Q: The target is the sulfur relay protein TusB/DsrH from Simiduia: MNALHLLNRTREHPAFSQCLRTAPGNTLLLLADAVYELQDANSPLWRLAGTRLLALEPDILARGVAPANAVESLSYDDFVLLTTQHRPIVSWY

The starting minibinder is: MLEKEIEELDKKAKKYFKGEKKFTKSFIKYLKEAIEAVEDDEEEAKQILKDYEGAFEILLESKKANQ

The predicted pose of the binder on its target:
Amino acid sequence: MNALHLLNRTREHPAFSQCLRTAPGNTLLLLADAVYELQDANSPLWRLAGTRLLALEPDILARGVAPANAVESLSYDDFVLLTTQHRPIVSWY
Amino acid sequence: MLEKEIEELDKKAKKYFKGEKKFTKSFIKYLKEAIEAVEDDEEEAKQILKDYEGAFEILLESKKANQ
């Protein structure tokens, strides 16, 4: 199974770059303030090779985020299913 | 094994995700199934629990920030 990376930080936080170094080839779900990165067409998130990039829908809606490029968003129920499809699950905060 | 920790997580899920009844039921169910699938591998079971606890905490922080 591929890894699932959960990230709630933007580029100013060390966890962001640490997460991005391990995300290629895996799944990356953005939560909370990390979804703000999606508004920036220049975000390094858009350049991750072989990475399935996802965002939590409640967090996008709560912040009024308009992604610069297409990105799949997940409900809380989708999140639960995602945890069954990946190992390990790594939380970056 | 790990029953106390799973029960504590279940209580938190029910407390903080009350309006998301499907989430709380499914999250704990799948955690239990994942632990059962590794059978007697206690170290792997502990790692799975830690992973699920981390996933829950990051999601909870997100939900609290949306208040």
């Amino acid at each position: 199974m591929n890894a699932l990376h959960l990230l709630n930080r933007t580029r100013e936080h060390p966890a962001f770059s640490q997460c991005l170094r391990t995300a290629p080839g895996n799944t990356l779900l953005l939560l909370a303030d990390a979804v703000y990165e999606l508004q920036d067409a220049n975000s390094p998130l858009w350049r991750l090779a072989g990475t399935r990039l996802l965002a939590l829908e409640p967090d996008i809606l709560a912040r009024g985020v308009a992604p610069a490029n297409a990105v799949e968003s997940l409900s809380y129920d989708d999140f639960v299913l995602l945890t069954t499809q990946h190992r390990p699950i790594v939380s970056w905060y | 094994m790990l029953e106390k920790e799973i029960e504590e997580l279940d209580k938190k899920a029910k407390k903080y995700f009350k309006g998301e009844k499907k989430f709380t039921k499914s999250f704990i169910k799948y955690l239990k199934e994942a632990i059962e699938a590794v059978e007697d591998d206690e170290e792997e079971a502990k790692q799975i629990l830690k992973d699920y606890e981390g996933a829950f905490e990051i999601l909870l922080e997100s939900k609290k920030a949306n208040q």

A: All structures and binding outcomes here are computed predictions, with no experiments behind them.

Q: Is there any binding benefit from F27W+Y52L in the binder?

A: None. It's a large predicted liability. W27 still rests on target V80, but L52 loses the tyrosine's hydrogen bond to target T83 and most of its packing against T83 and I89. That loss is a plausible cause, though the bulkier tryptophan may contribute.

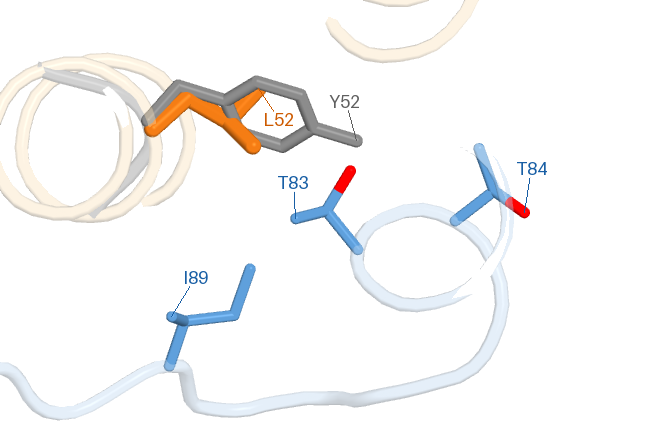
Y52L beside target T83, T84 and I89, with the old side chain gray, the new one orange and target residues blue. In every panel, a dashed line is a polar contact in that particular model; the description keeps to bonds found in a majority of the models.

Q: Would you expect F23V+A55G to help this binder engage the target?

A: No, it should hinder engagement severely. In the baseline, still the starting design, F23 lies against target Y76 and V80, and the A55 backbone hydrogen-bonds to target S91. The variant cannot be placed reliably, so lost bulk and a helix loosened by glycine are only possible explanations.

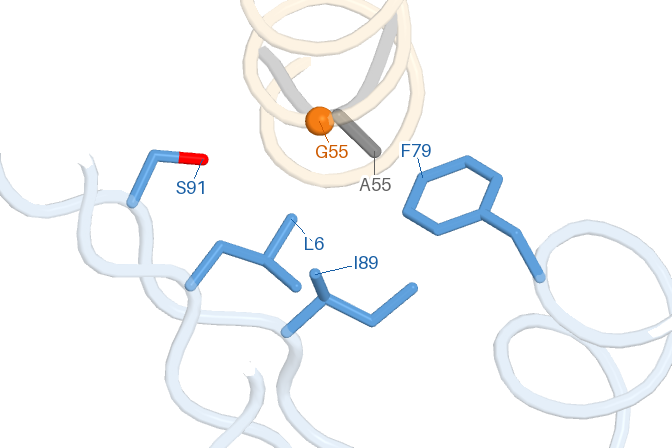
A55G with target L6, F79, I89 and S91.

Q: Estimate whether S26D+A65R improves, impairs, or maintains binding.

A: It likely impairs binding. R65, on helix 3, gains a salt bridge to target D33, while position 26 still only grazes target V80. Binder F23 shifts from target Y76 to F79. These contacts don't clearly explain the decline.

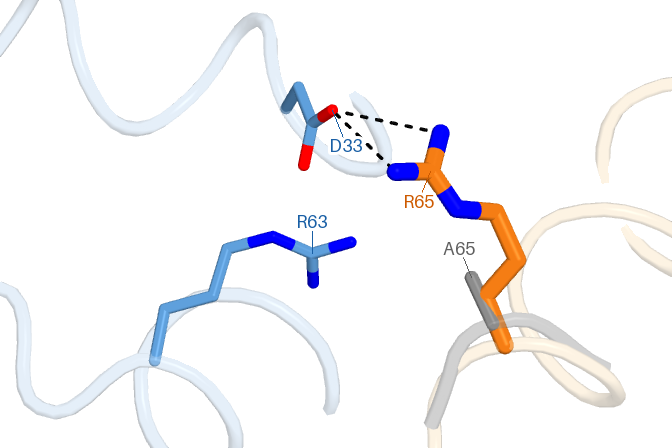
A65R near target D33 and R63.

Q: Should F27H+Y52E go into the affinity-maturation round?

A: No; it is predicted to undermine binding. H27 hardly reaches target V80, and E52 keeps the hydrogen bond to target T83 but stops packing against T83 and I89. This patch seems to need nonpolar surface as well as a hydrogen bond.

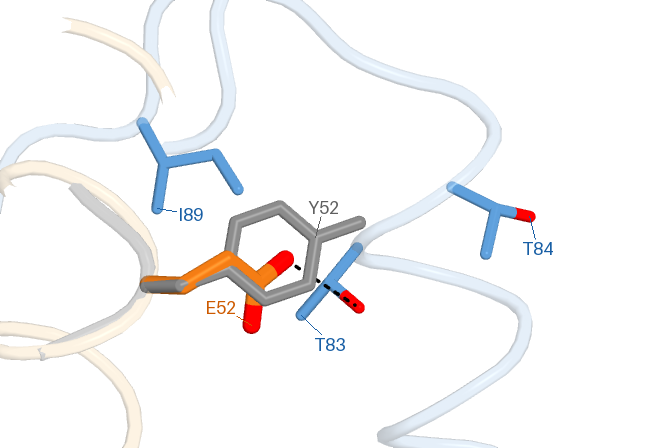
Y52E beside target T83, T84 and I89.

Q: Does E20Q+A55I reduce binding to the target?

A: Yes, predicted binding drops sharply. Q20, in the loop, loses most of its contact with target Y76. I55 reaches target L6 and F79, but its backbone bond to target S91 disappears, as does binder D51's bond to target I89. The larger side chain may wedge helix 3 away from the target's strand.

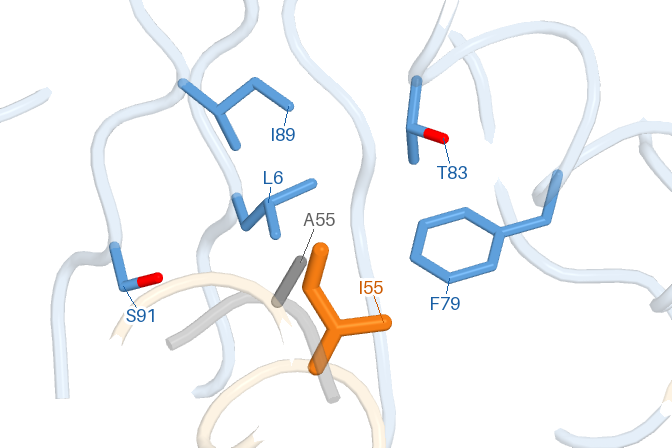
A55I among target L6, F79, T83, I89 and S91.

Q: Choose one label for K22Y+F27Y: beneficial, detrimental, or neutral.

A: Beneficial, by prediction, and this variant becomes the baseline. On helix 2, Y22 keeps contact with target D77 and adds V80, while Y27 extends from target V80 to T83. Binder G54 also gains a backbone hydrogen bond to target Y93. Broader aromatic coverage of the target's helix may help, though neither substitution is tested alone.

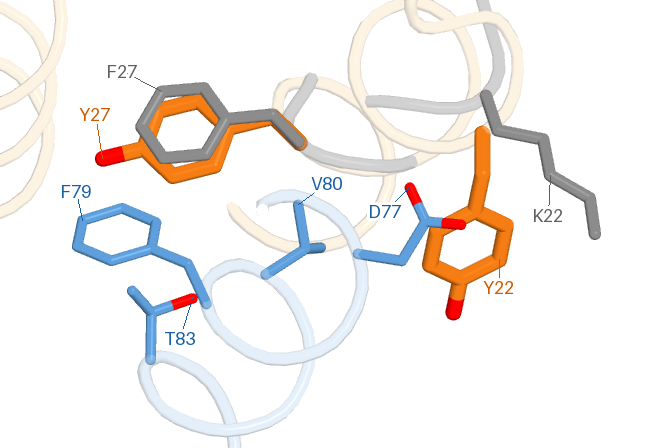
K22Y+F27Y against target D77, F79, V80 and T83.

Q: Does F17I+I58M bring any binding benefit?

A: None; the predicted cost is large. I17 loses the loop phenylalanine's hold on target Y76. M58 touches more of the target, adding L7, L31 and S91, but binder G54 loses its bond to target Y93 and binder L59 leaves target L56. More contact at one position need not mean a better overall fit.

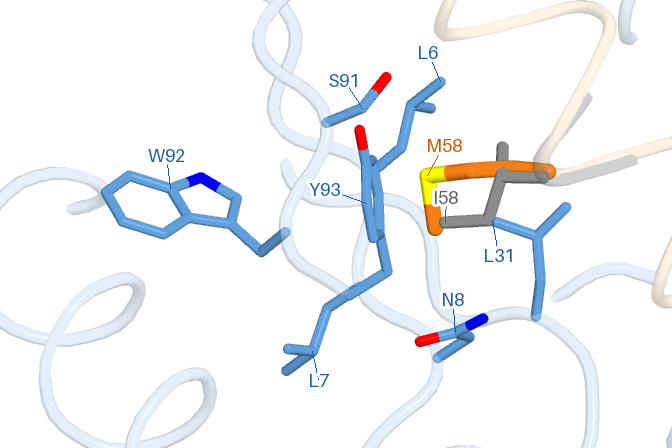
I58M among target L6, L7, N8, L31, S91 and Y93.

Q: Would you expect F17M+Y27L to help engagement?

A: No, it should hinder it. M17 still meets target Y76, but L27 touches only target V80, giving up T83. Binder Y22 also loses its contacts, suggesting that a ring at 27 helps seat helix 2.

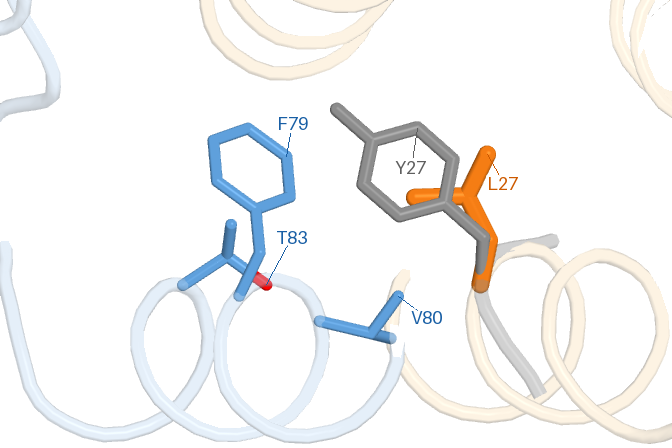
Y27L beside target F79, V80 and T83.

Q: What is your estimate for D51N+A55R: does it improve, impair, or maintain binding?

A: It likely impairs binding greatly, and no trustworthy bound arrangement emerges. In the baseline, both positions hydrogen-bond to the target's strand, at I89 and S91. Arginine may be too large for this close approach, as isoleucine seems to be, though removing the charge at 51 could also matter.

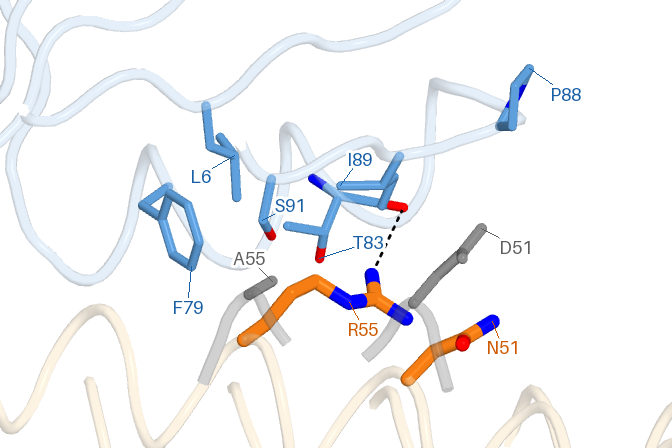
D51N+A55R with target L6, F79, T83, P88, I89 and S91.

Q: Is E20I+I48V worth taking into affinity maturation?

A: No; it weakens predicted binding. I20 stays against target Y76 and removes a negative charge near target D77, but the shorter V48 scarcely reaches target R87. Binder Y22 and F23 also lose contact with target V80 and F79, respectively. Lost packing may outweigh any relief from repulsion.

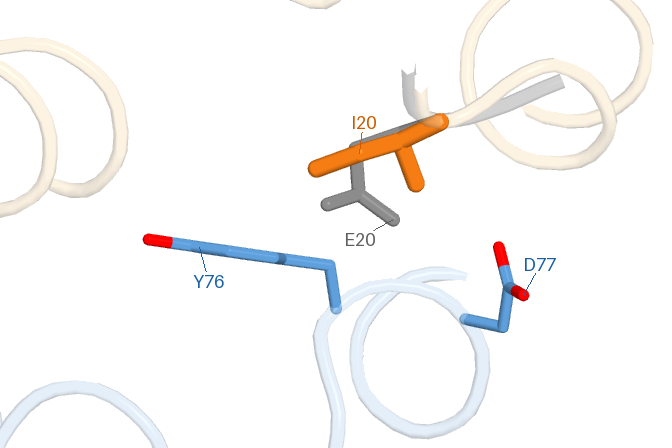
E20I near target Y76 and D77.

Q: Does Y30A+D51E reduce binding?

A: No, it increases predicted binding, and both substitutions join the baseline. E51 keeps the hydrogen bond to the target's I89 backbone, adds packing against target R87 and P88, and forms a salt bridge with R87. A30 largely gives up target V80 and T84, while binder S26 settles against V80. Glutamate's extra reach is a plausible source of the gain, but its effect isn't isolated.

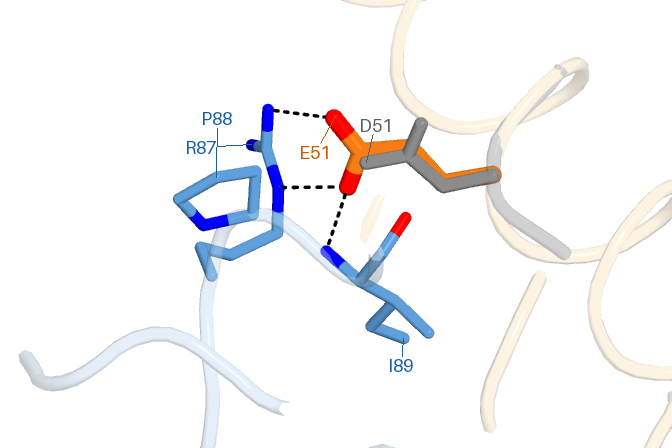
D51E beside target R87, P88 and I89.

Q: Which label fits I48P+K63E: beneficial, detrimental, or neutral?

A: Detrimental, with a large predicted loss. E63 trades packing on target Y76 for a hydrogen bond to it. Target R87 loses packing from binder positions 48 and 51, along with its salt bridge to binder E44. Proline lacks a backbone hydrogen-bond donor and probably distorts this stretch of helix 3.

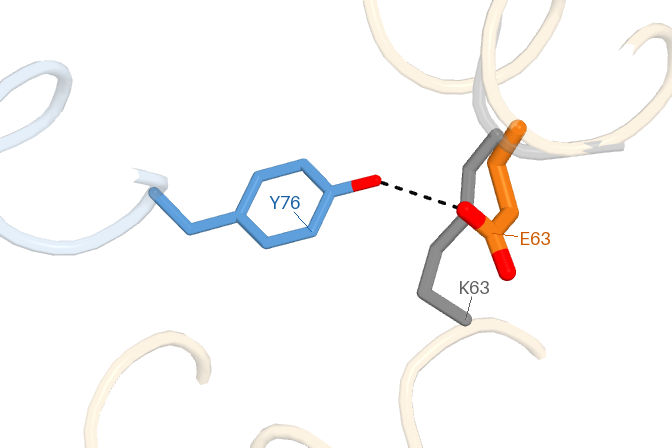
K63E next to target Y76.

Q: Any binding benefit from E20R+I58V?

A: None. It's a predicted liability. R20 retains contact with target Y76. V58 exchanges target L6 and L7 for L31 and S91, and binder G54 loses its bond to target Y93. Since that bond also disappears with methionine at 58, isoleucine's shape may suit this site better.

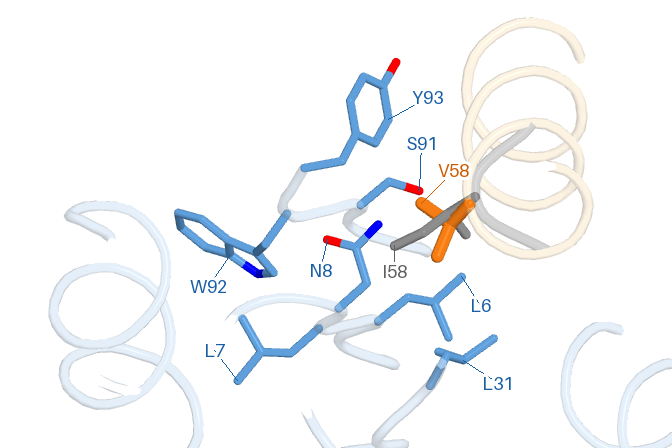
I58V among target L6, L7, N8, L31, S91 and Y93.

Q: Would you expect S26L+Q47N to help the binder engage?

A: No, predicted engagement is about the same, so the baseline stays. L26 keeps target V80 and adds D77, a charged partner that probably offers leucine little. Position 47 only brushes target R87 with either amide.

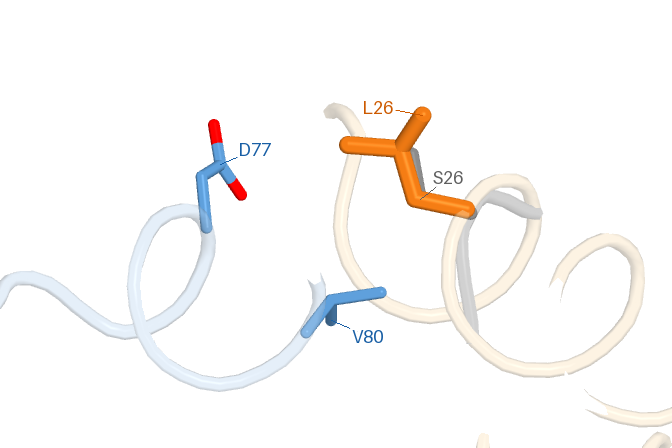
S26L beside target D77 and V80.

Q: Estimate whether F17Y+Y27S improves, impairs, or maintains binding.

A: It likely impairs it severely. Y17 makes no stable contact with the target, losing Y76. Little remains of position 27's packing across target F79, V80 and T83, presumably because serine is too small to span them. Either loss could matter.

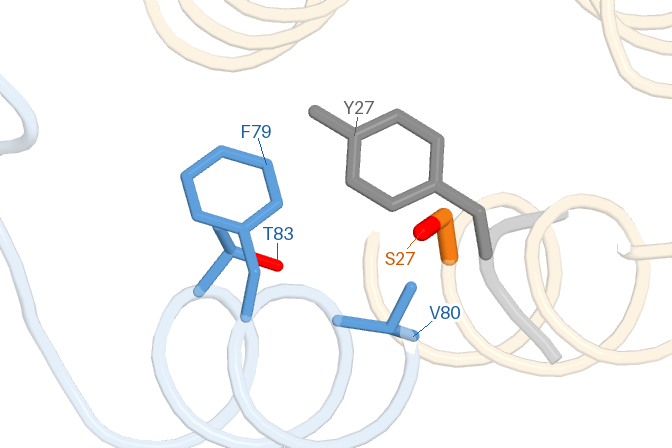
Y27S with target F79, V80 and T83.

Q: Should E51K+E57I go into the affinity-maturation round?

A: No; it is predicted to undermine binding badly, leaving no reliable model of the complex. Baseline E51 pairs with target R87, whereas binder E57 only skims target Y93. Lysine at 51 would plausibly turn attraction into repulsion, though an effect of I57 can't be excluded.

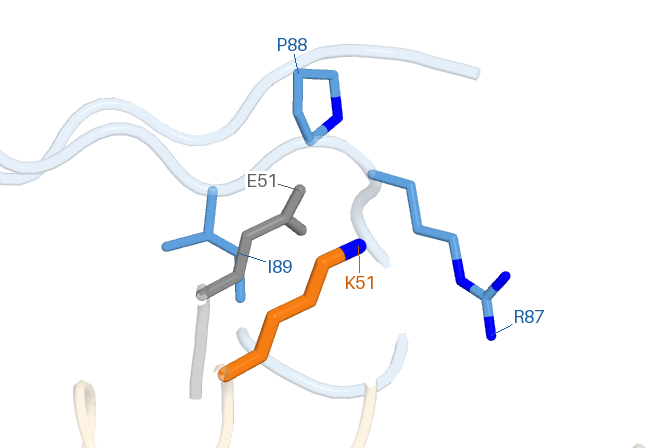
E51K near target R87, P88 and I89.

Q: Which design is best overall?

A: The one carrying K22Y+F27Y+Y30A+D51E, whose interface is confidently modelled and predicted to be far better than the start's: MLEKEIEELDKKAKKYFKGEKYFTKSYIKALKEAIEAVEDDEEEAKQILKEYEGAFEILLESKKANQ

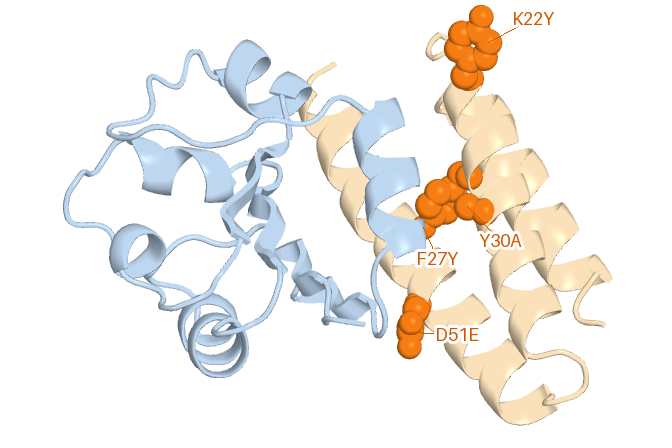
The final complex, with the target pale blue, the binder pale orange and side chains that differ from the start as orange spheres.

Q: What does this target want from a binder?

A: The predictions favor aromatic side chains along the target's helix from Y76 to T83, supplied by binder F17, F23, Y27 and Y52, with hydrophobic support from L59. Along the target's strand, they favor small binder residues, G54 and A55, whose backbones hydrogen-bond to it, and binder I58 against target L6, L7, N8 and Y93. Target R87 is best served by acidic E44 and E51 and nonpolar I48 on the binder. Binder S62 and N66 add hydrogen bonds around target D59, though neither is varied.

Because the substitutions come in pairs, preferences at single positions remain inferences. The predictions argue against bulky residues or glycine at binder position 55, proline at 48, positive charge at 51, replacing F17 or I58, and shrinking the rings at 23, 27 or 52. They tend to favor new contacts that leave the backbone hydrogen bonds and central packing intact.